The target was the putative zinc ribbon domain-containing protein from Enterobacterales.

Target sequence: MSQHEQFCQACGMPMSAPDAHSASDKYCAYCSDSNGNLKPWEEAVSGLANFLDSWQKVGPEEAQKRAKRYLTAMPAWAHKADE

Starting antibody Fv, numbered sequentially along each chain: VH: EVQLVESGGGLVQPGGSLRLSCAASGFTLSEYAMNWVRQAPGKGLEWVGEISSMVPFMTTHYAESVKGRFTISRDDSKNSLYLQMNSLKTEDTAVYYCARKPPPSDSSDNEEYLKFPWGQGTTVTVSS VL: DIVMTQTPLSLSVTPGQPASISCKSSQSFDNEKKLRFLNWVLQKPGQSPQRLIYELSNRASGVPDRFSGSGSGTDFTLKISRVEAEDVGVYYCMQNLSPLTFGQGTKLEIK

All structures here were generated by a model, and all effects on binding were predicted from them rather than measured.

The first design carried VH Y32D/S52H. The starting sequence had no reliable pose on the target, so neither old residue had assignable contacts. With these swaps, the complex was predicted to be less stable, and the start remained the parent sequence. The variant could not be placed either, leaving the drop unexplained.

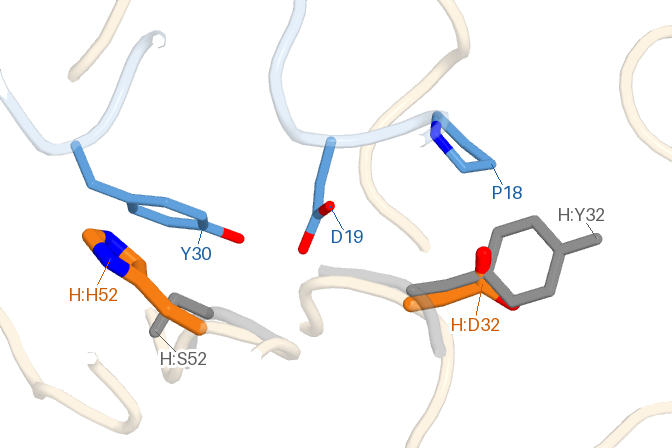
VH Y32D/S52H near target P18, D19 and Y30, with old side chains in gray, new ones in orange and target residues in blue. Dashes in these pictures mark polar contacts in a single prediction; some don't hold up in repeat predictions, and the text doesn't count them.

VH T59Y replaced a CDR-H2 threonine whose contacts were likewise unknown. Applied to the parent sequence, it favored predicted binding and was kept. The binder now took a defined pose, with VH Y59 against target Y30. A broad aromatic ring probably offered that tyrosine more packing surface than threonine could.

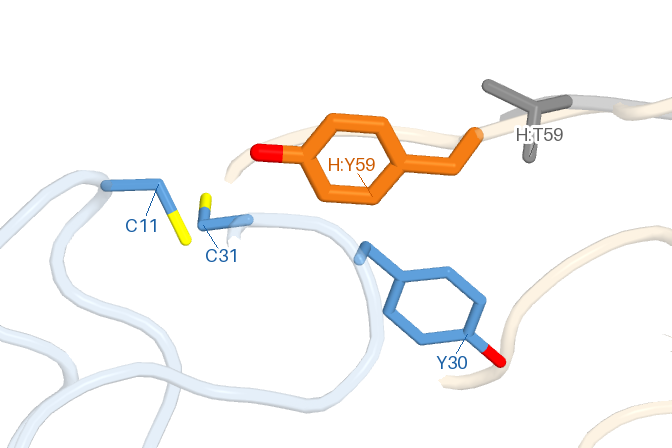
VH T59Y beside target C11, Y30 and C31.

The next design combined VH S53I with VL K33S. VH S53 had made two kinds of hydrogen bond to target D19, one involving backbone, while VL K33 had touched target A23 and formed a salt bridge with D25. With these swaps, the binder ranked far below the parent sequence in predicted binding, and both were dropped. No reliable pose remained. Losing polar links to both aspartates was a plausible cause, though the swaps were not separated.

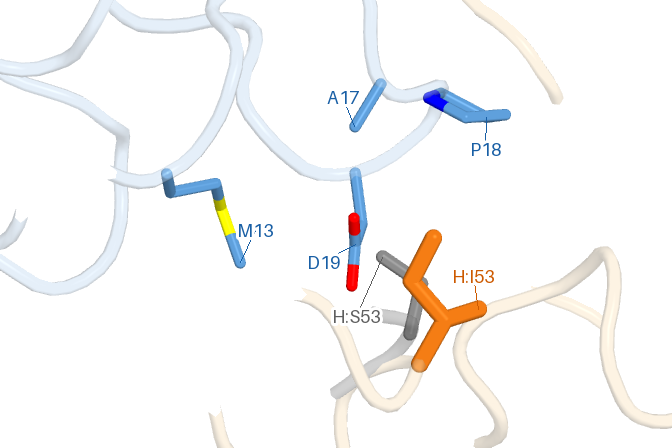
VH S53I with target M13, A17, P18 and D19.

VH E50W changed a CDR-H2 glutamate that had hydrogen-bonded to target Y30. Relative to the parent sequence, it made a much poorer predicted binder and was discarded. The model could no longer place the binder with confidence, perhaps because tryptophan was too bulky for the space beside target Y30.

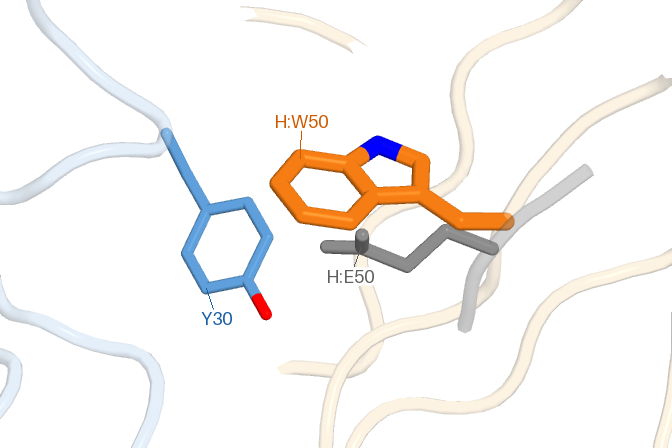
VH E50W next to target Y30.

VH A33Y enlarged a CDR-H1 alanine that had rested against target D19. As a variant of the parent sequence, it was computed to be a far weaker binder and was not kept. The pose became uncertain. A ring in place of a methyl group likely crowded the aspartate held by VH S53.

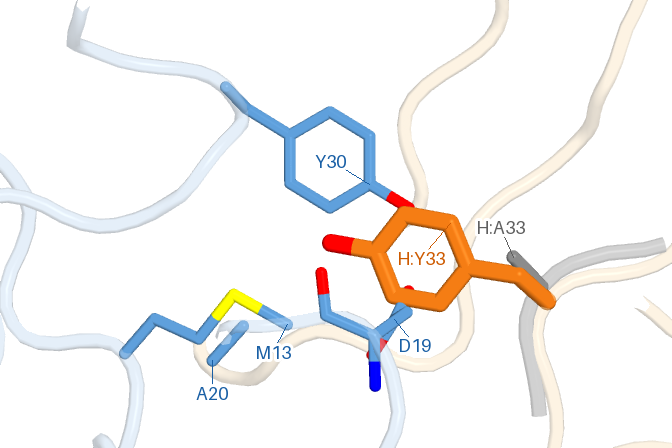
VH A33Y, overlaid on the parent's pose, with target M13, D19, A20 and Y30.

VH Y59T/P103V restored the threonine facing target Y30 and replaced a CDR-H3 proline that had lain against target P18. By the model's reckoning, this variant bound more weakly than the parent sequence, which stayed in place. VH V103 still met target P18, but VH T59 only grazed target Y30. The hydrogen bond from VH E50 to target Y30 and the contact of VH F57 with target Y70 also disappeared. Given the earlier result at VH 59, the missing ring was the likelier cause.

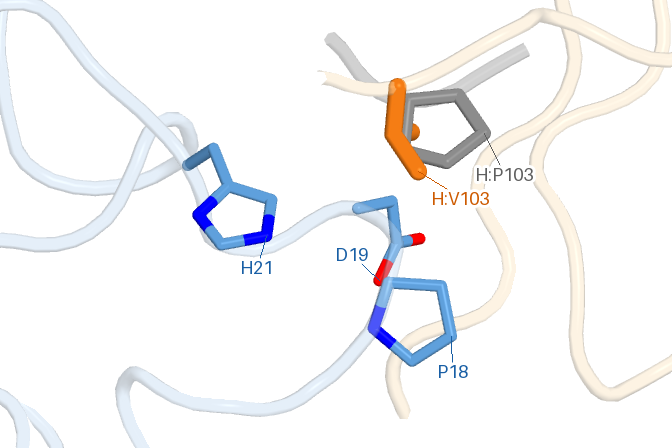
VH P103V near target P18, D19 and H21.

VH P56F was paired with VL F37Q. The CDR-H2 proline had touched target M13, and the CDR-L1 phenylalanine had lain over target H21 and S22. With both swaps, the complex was expected to be about as stable as before, and neither was adopted. VH F56 spread across target C11 through P14, and VL Q37 touched and hydrogen-bonded to target H21. New contacts formed elsewhere with target A17 and N35, but VH Y32 and P103 left target P18, and VH F57 left target C11. The gains and losses may have cancelled.

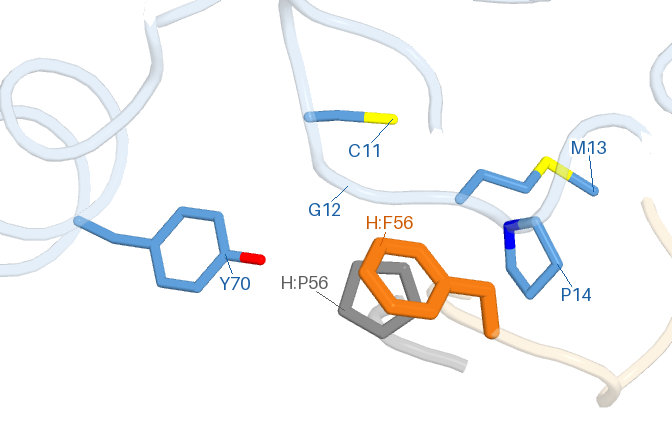
VH P56F with target C11, G12, M13, P14 and Y70.

VH A33G/P104F changed the alanine against target D19 and a CDR-H3 proline against target H21. Applied to the parent sequence, the pair strongly favored predicted binding, and both swaps were carried forward. VH G33 only brushed target D19 and Y30, while VH F104 kept the contact with target H21. VH K101 replaced VH E50 as the hydrogen-bond partner of target Y30. VL Q27 gained a bond to target N35 and VL K33 one to the backbone of target S22, although VH Y113 left target P18. Extra room near the aspartate and a ring against the histidine may have let the loops settle better, but neither swap could be credited alone.

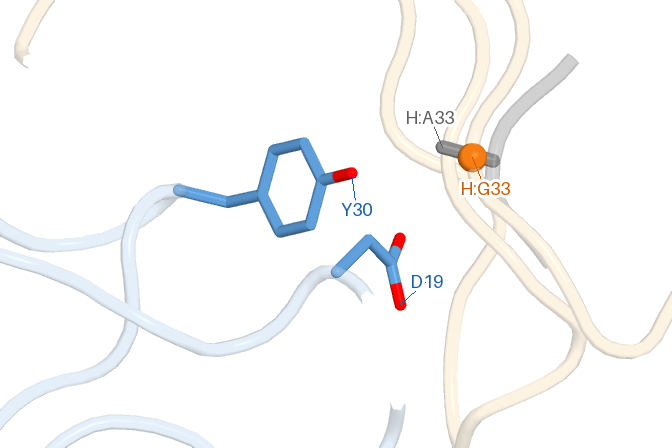
VH A33G beside target D19 and Y30.

VH Y32F came with VL S98G. The CDR-H1 tyrosine had packed against target P18, and the CDR-L3 serine had scarcely reached target S34. With these swaps, the binder ranked above the parent sequence in predicted binding and replaced it. Both new residues kept the old contacts, and VH Y113 returned to target P18. The hydroxyl at VH 32 seemed dispensable against a nonpolar proline ring, but the contacts did not show which swap helped.

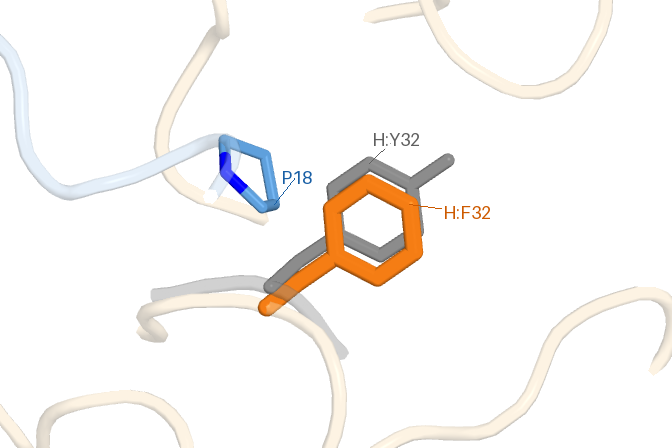
VH Y32F next to target P18.

Another design joined VH S53T to VL K34I. The serine had hydrogen-bonded to target D19, and the CDR-L1 lysine had leaned on target A23. Relative to the parent sequence, the pair made a much poorer binder in the model and was dropped. VL I34 still met target A23, whereas VH T53 lost the hydrogen bonds and only skimmed target M13 and D19. Threonine retains a hydroxyl, so its extra methyl may have spoiled the bonding geometry. New packing elsewhere, on target D19, S34 and F51, did not compensate.

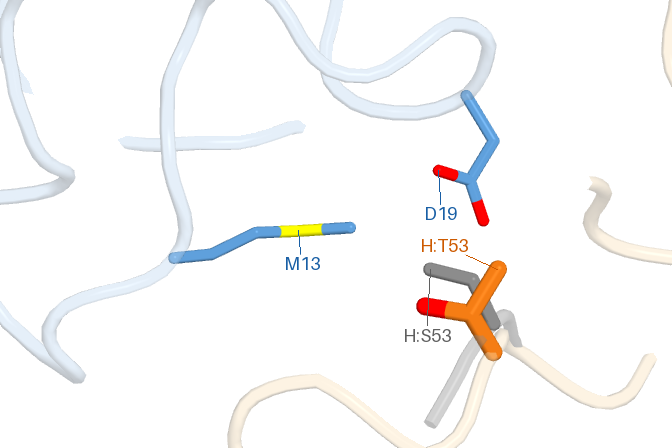
VH S53T with target M13 and D19.

VH F57Y was combined with VL L97Y. VH F57 had nestled among target C11 and the helical residues L48, F51 and Y70, while VL L97 in CDR-L3 had touched target A23 and S34. As a variant of the parent sequence, this was a far weaker predicted binder and was set aside. It had no dependable pose. Either a hydroxyl in the largely nonpolar patch or added bulk in VL could have been responsible.

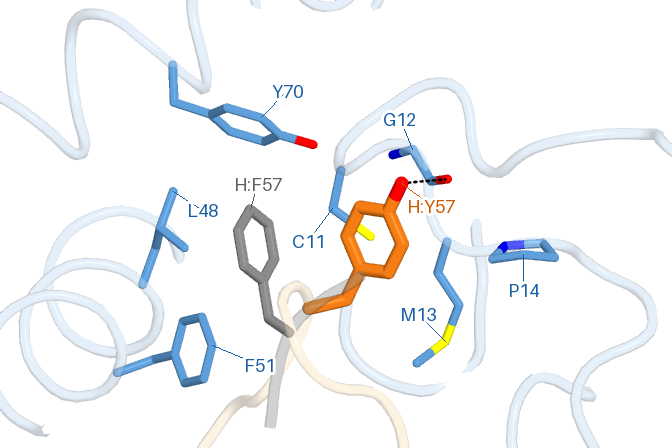
VH F57Y among target residues including C11, L48, F51 and Y70.

VH Y113G removed a CDR-H3 ring that had rested on target P18. By the model's reckoning, the variant was a weaker binder than the parent sequence, and it was not kept. Glycine made no lasting contact with the target. The cost probably came from lost packing around the proline, and possibly from a looser loop.

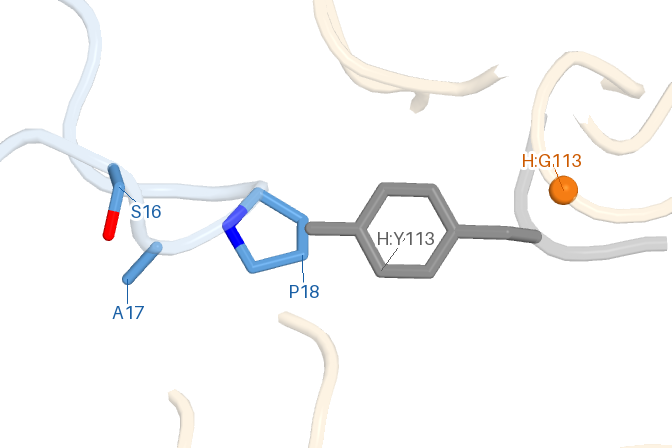
VH Y113G near target S16, A17 and P18.

VH Y59F and VL K33R were both conservative swaps. The tyrosine had contacted target C11 and Y30, and the lysine had bonded to the backbone of target S22 and S24 and paired with D25. With both changed, the complex was predicted to be about as stable as before, so the parent sequence stood. VH F59 kept both contacts, suggesting that the ring mattered more than its hydroxyl. VL R33 retained the bond to target S22 and touched A23, but lost S24 and the salt bridge. A new contact between VH H61 and target Y30 may have helped offset this.

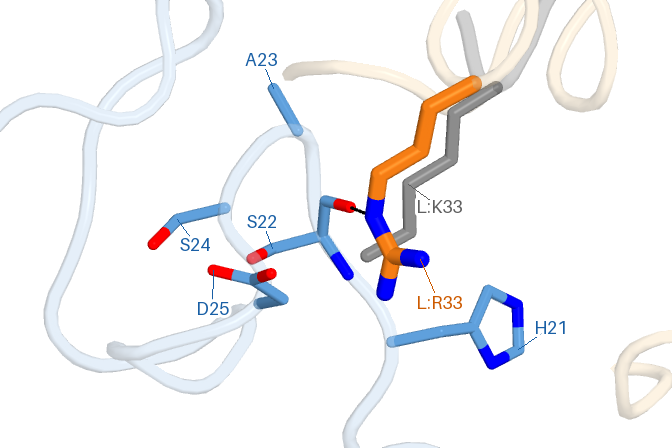
VL K33R alongside target H21, S22, A23, S24 and D25.

VH S53K put a positive charge in place of the serine bonded to target D19. Applied to the parent sequence, it strongly disfavored predicted binding and was discarded. The binder lost its defined pose. Although lysine can pair with aspartate, it was probably too long here. Together with the isoleucine and threonine designs, this suggested a site with room only for a small hydrogen-bonding residue.

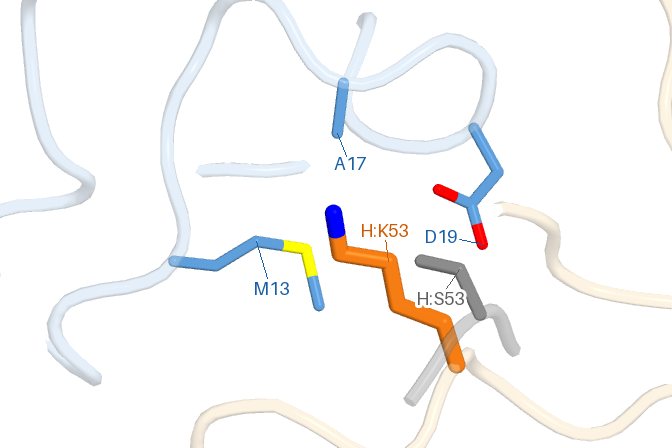
VH S53K with target M13, A17 and D19.

VH M58Y/F104S changed a CDR-H2 methionine on target F51 and the phenylalanine on target H21. With these swaps, the modelled binder ranked far below the parent sequence, and neither was retained. Both new residues kept their partners, and contacts appeared elsewhere with target D19, Y30 and C31. However, VH F32, P56 and F57 lost target P18, G12 and C11, respectively. Serine likely covered the histidine less well, or the tyrosine may have shifted CDR-H2.

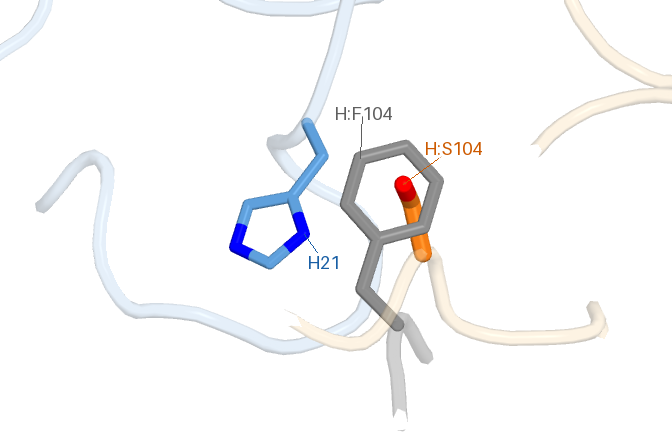
VH F104S beside target H21.

VH F57L was tried with VL L97Y. The phenylalanine had contacted target C11, L48, F51 and Y70, and the VL leucine target A23 and S34. Relative to the parent sequence, the pair made a much poorer predicted binder and was dropped. No trustworthy pose emerged. Leucine may have underfilled the nonpolar patch, but both designs altering VH F57 also carried VL L97Y, which could have explained both results.

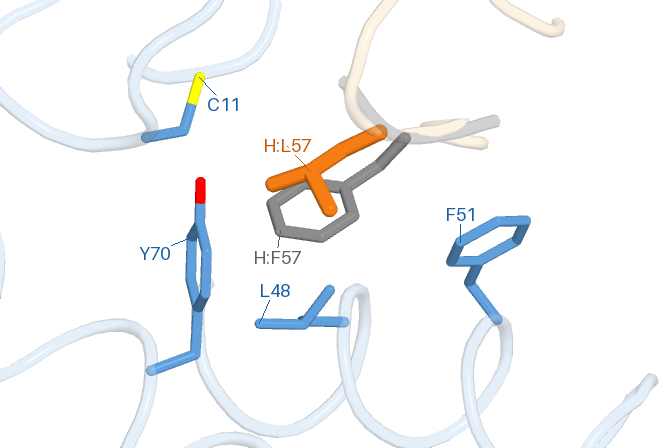
VH F57L with target C11, L48, F51 and Y70.

VH Y59P replaced the ring lying against target C11 and Y30. As a variant of the parent sequence, it was computed to bind far more weakly and was not adopted. VH P59 still met target Y30 but no longer C11, and VH P56 lost target G12. Proline lacks both an aromatic face and a backbone NH, so it probably reduced packing and distorted CDR-H2.

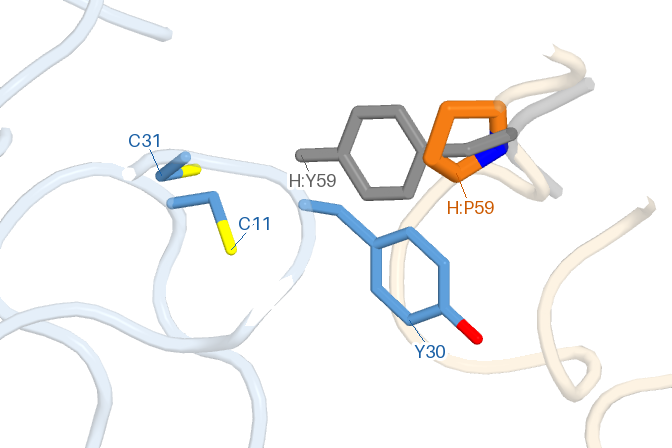
VH Y59P near target C11, Y30 and C31.

VH V55F and VL L97W enlarged two aliphatic residues. The CDR-H2 valine had touched target P14, and the leucine target A23 and S34. By the model's reckoning, this variant was a far weaker binder than the parent sequence, which was retained. The variant could not be placed reliably. Crowding at either site was plausible, and would fit the other designs with an aromatic at VL 97.

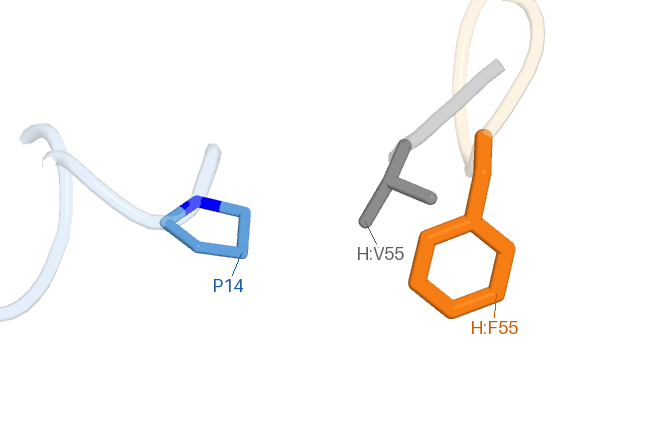
VH V55F, overlaid on the parent's pose, with target P14.

The best design overall carried VH Y32F/A33G/T59Y/P104F and VL S98G. It had a confidently modelled interface and ranked far above the start in predicted binding.

Final sequence: VH: EVQLVESGGGLVQPGGSLRLSCAASGFTLSEFGMNWVRQAPGKGLEWVGEISSMVPFMYTHYAESVKGRFTISRDDSKNSLYLQMNSLKTEDTAVYYCARKPPFSDSSDNEEYLKFPWGQGTTVTVSS VL: DIVMTQTPLSLSVTPGQPASISCKSSQSFDNEKKLRFLNWVLQKPGQSPQRLIYELSNRASGVPDRFSGSGSGTDFTLKISRVEAEDVGVYYCMQNLGPLTFGQGTKLEIK

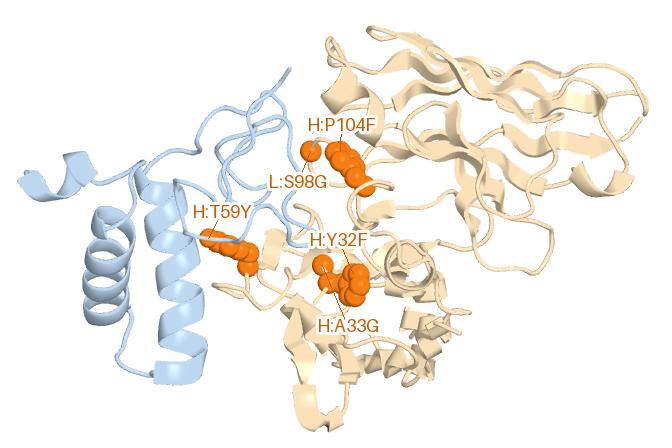
The final complex, with the target in pale blue, the binder in pale orange and side chains that differ from the start as orange spheres.

The predictions favored a binder that gripped the target's loops with CDR-H2 and reached from there onto its helices. The clearest preferences were serine at VH 53, hydrogen-bonded to target D19, and an aromatic at VH 59, tyrosine or apparently phenylalanine, against target C11 and Y30. Between them, nonpolar VH V55, P56, F57 and M58 covered target C11 through P14, L48, F51 and Y70.

Around that core, the best design set VH F32, P103 and Y113 against target P18, VH F104 against target H21, and VH K101 in a hydrogen bond with target Y30, with glycine leaving room at VH 33. VL Q27 bonded to target S34 and N35, and VL K33 to target S22, S24 and D25, while VL K34, F37 and L97 packed along target H21 through A23. The swaps at VH 32, 33 and 104 and VL 98 were supported only in pairs.

The predictions disfavored bulk at VH 33, 50 and 53 and removal of the rings at VH 59 and 113. With less certainty, since those swaps never came alone, they also disfavored replacing VH F57 or F104 and putting an aromatic at VL 97. Added contacts did not improve predicted binding in several designs that gave up established ones.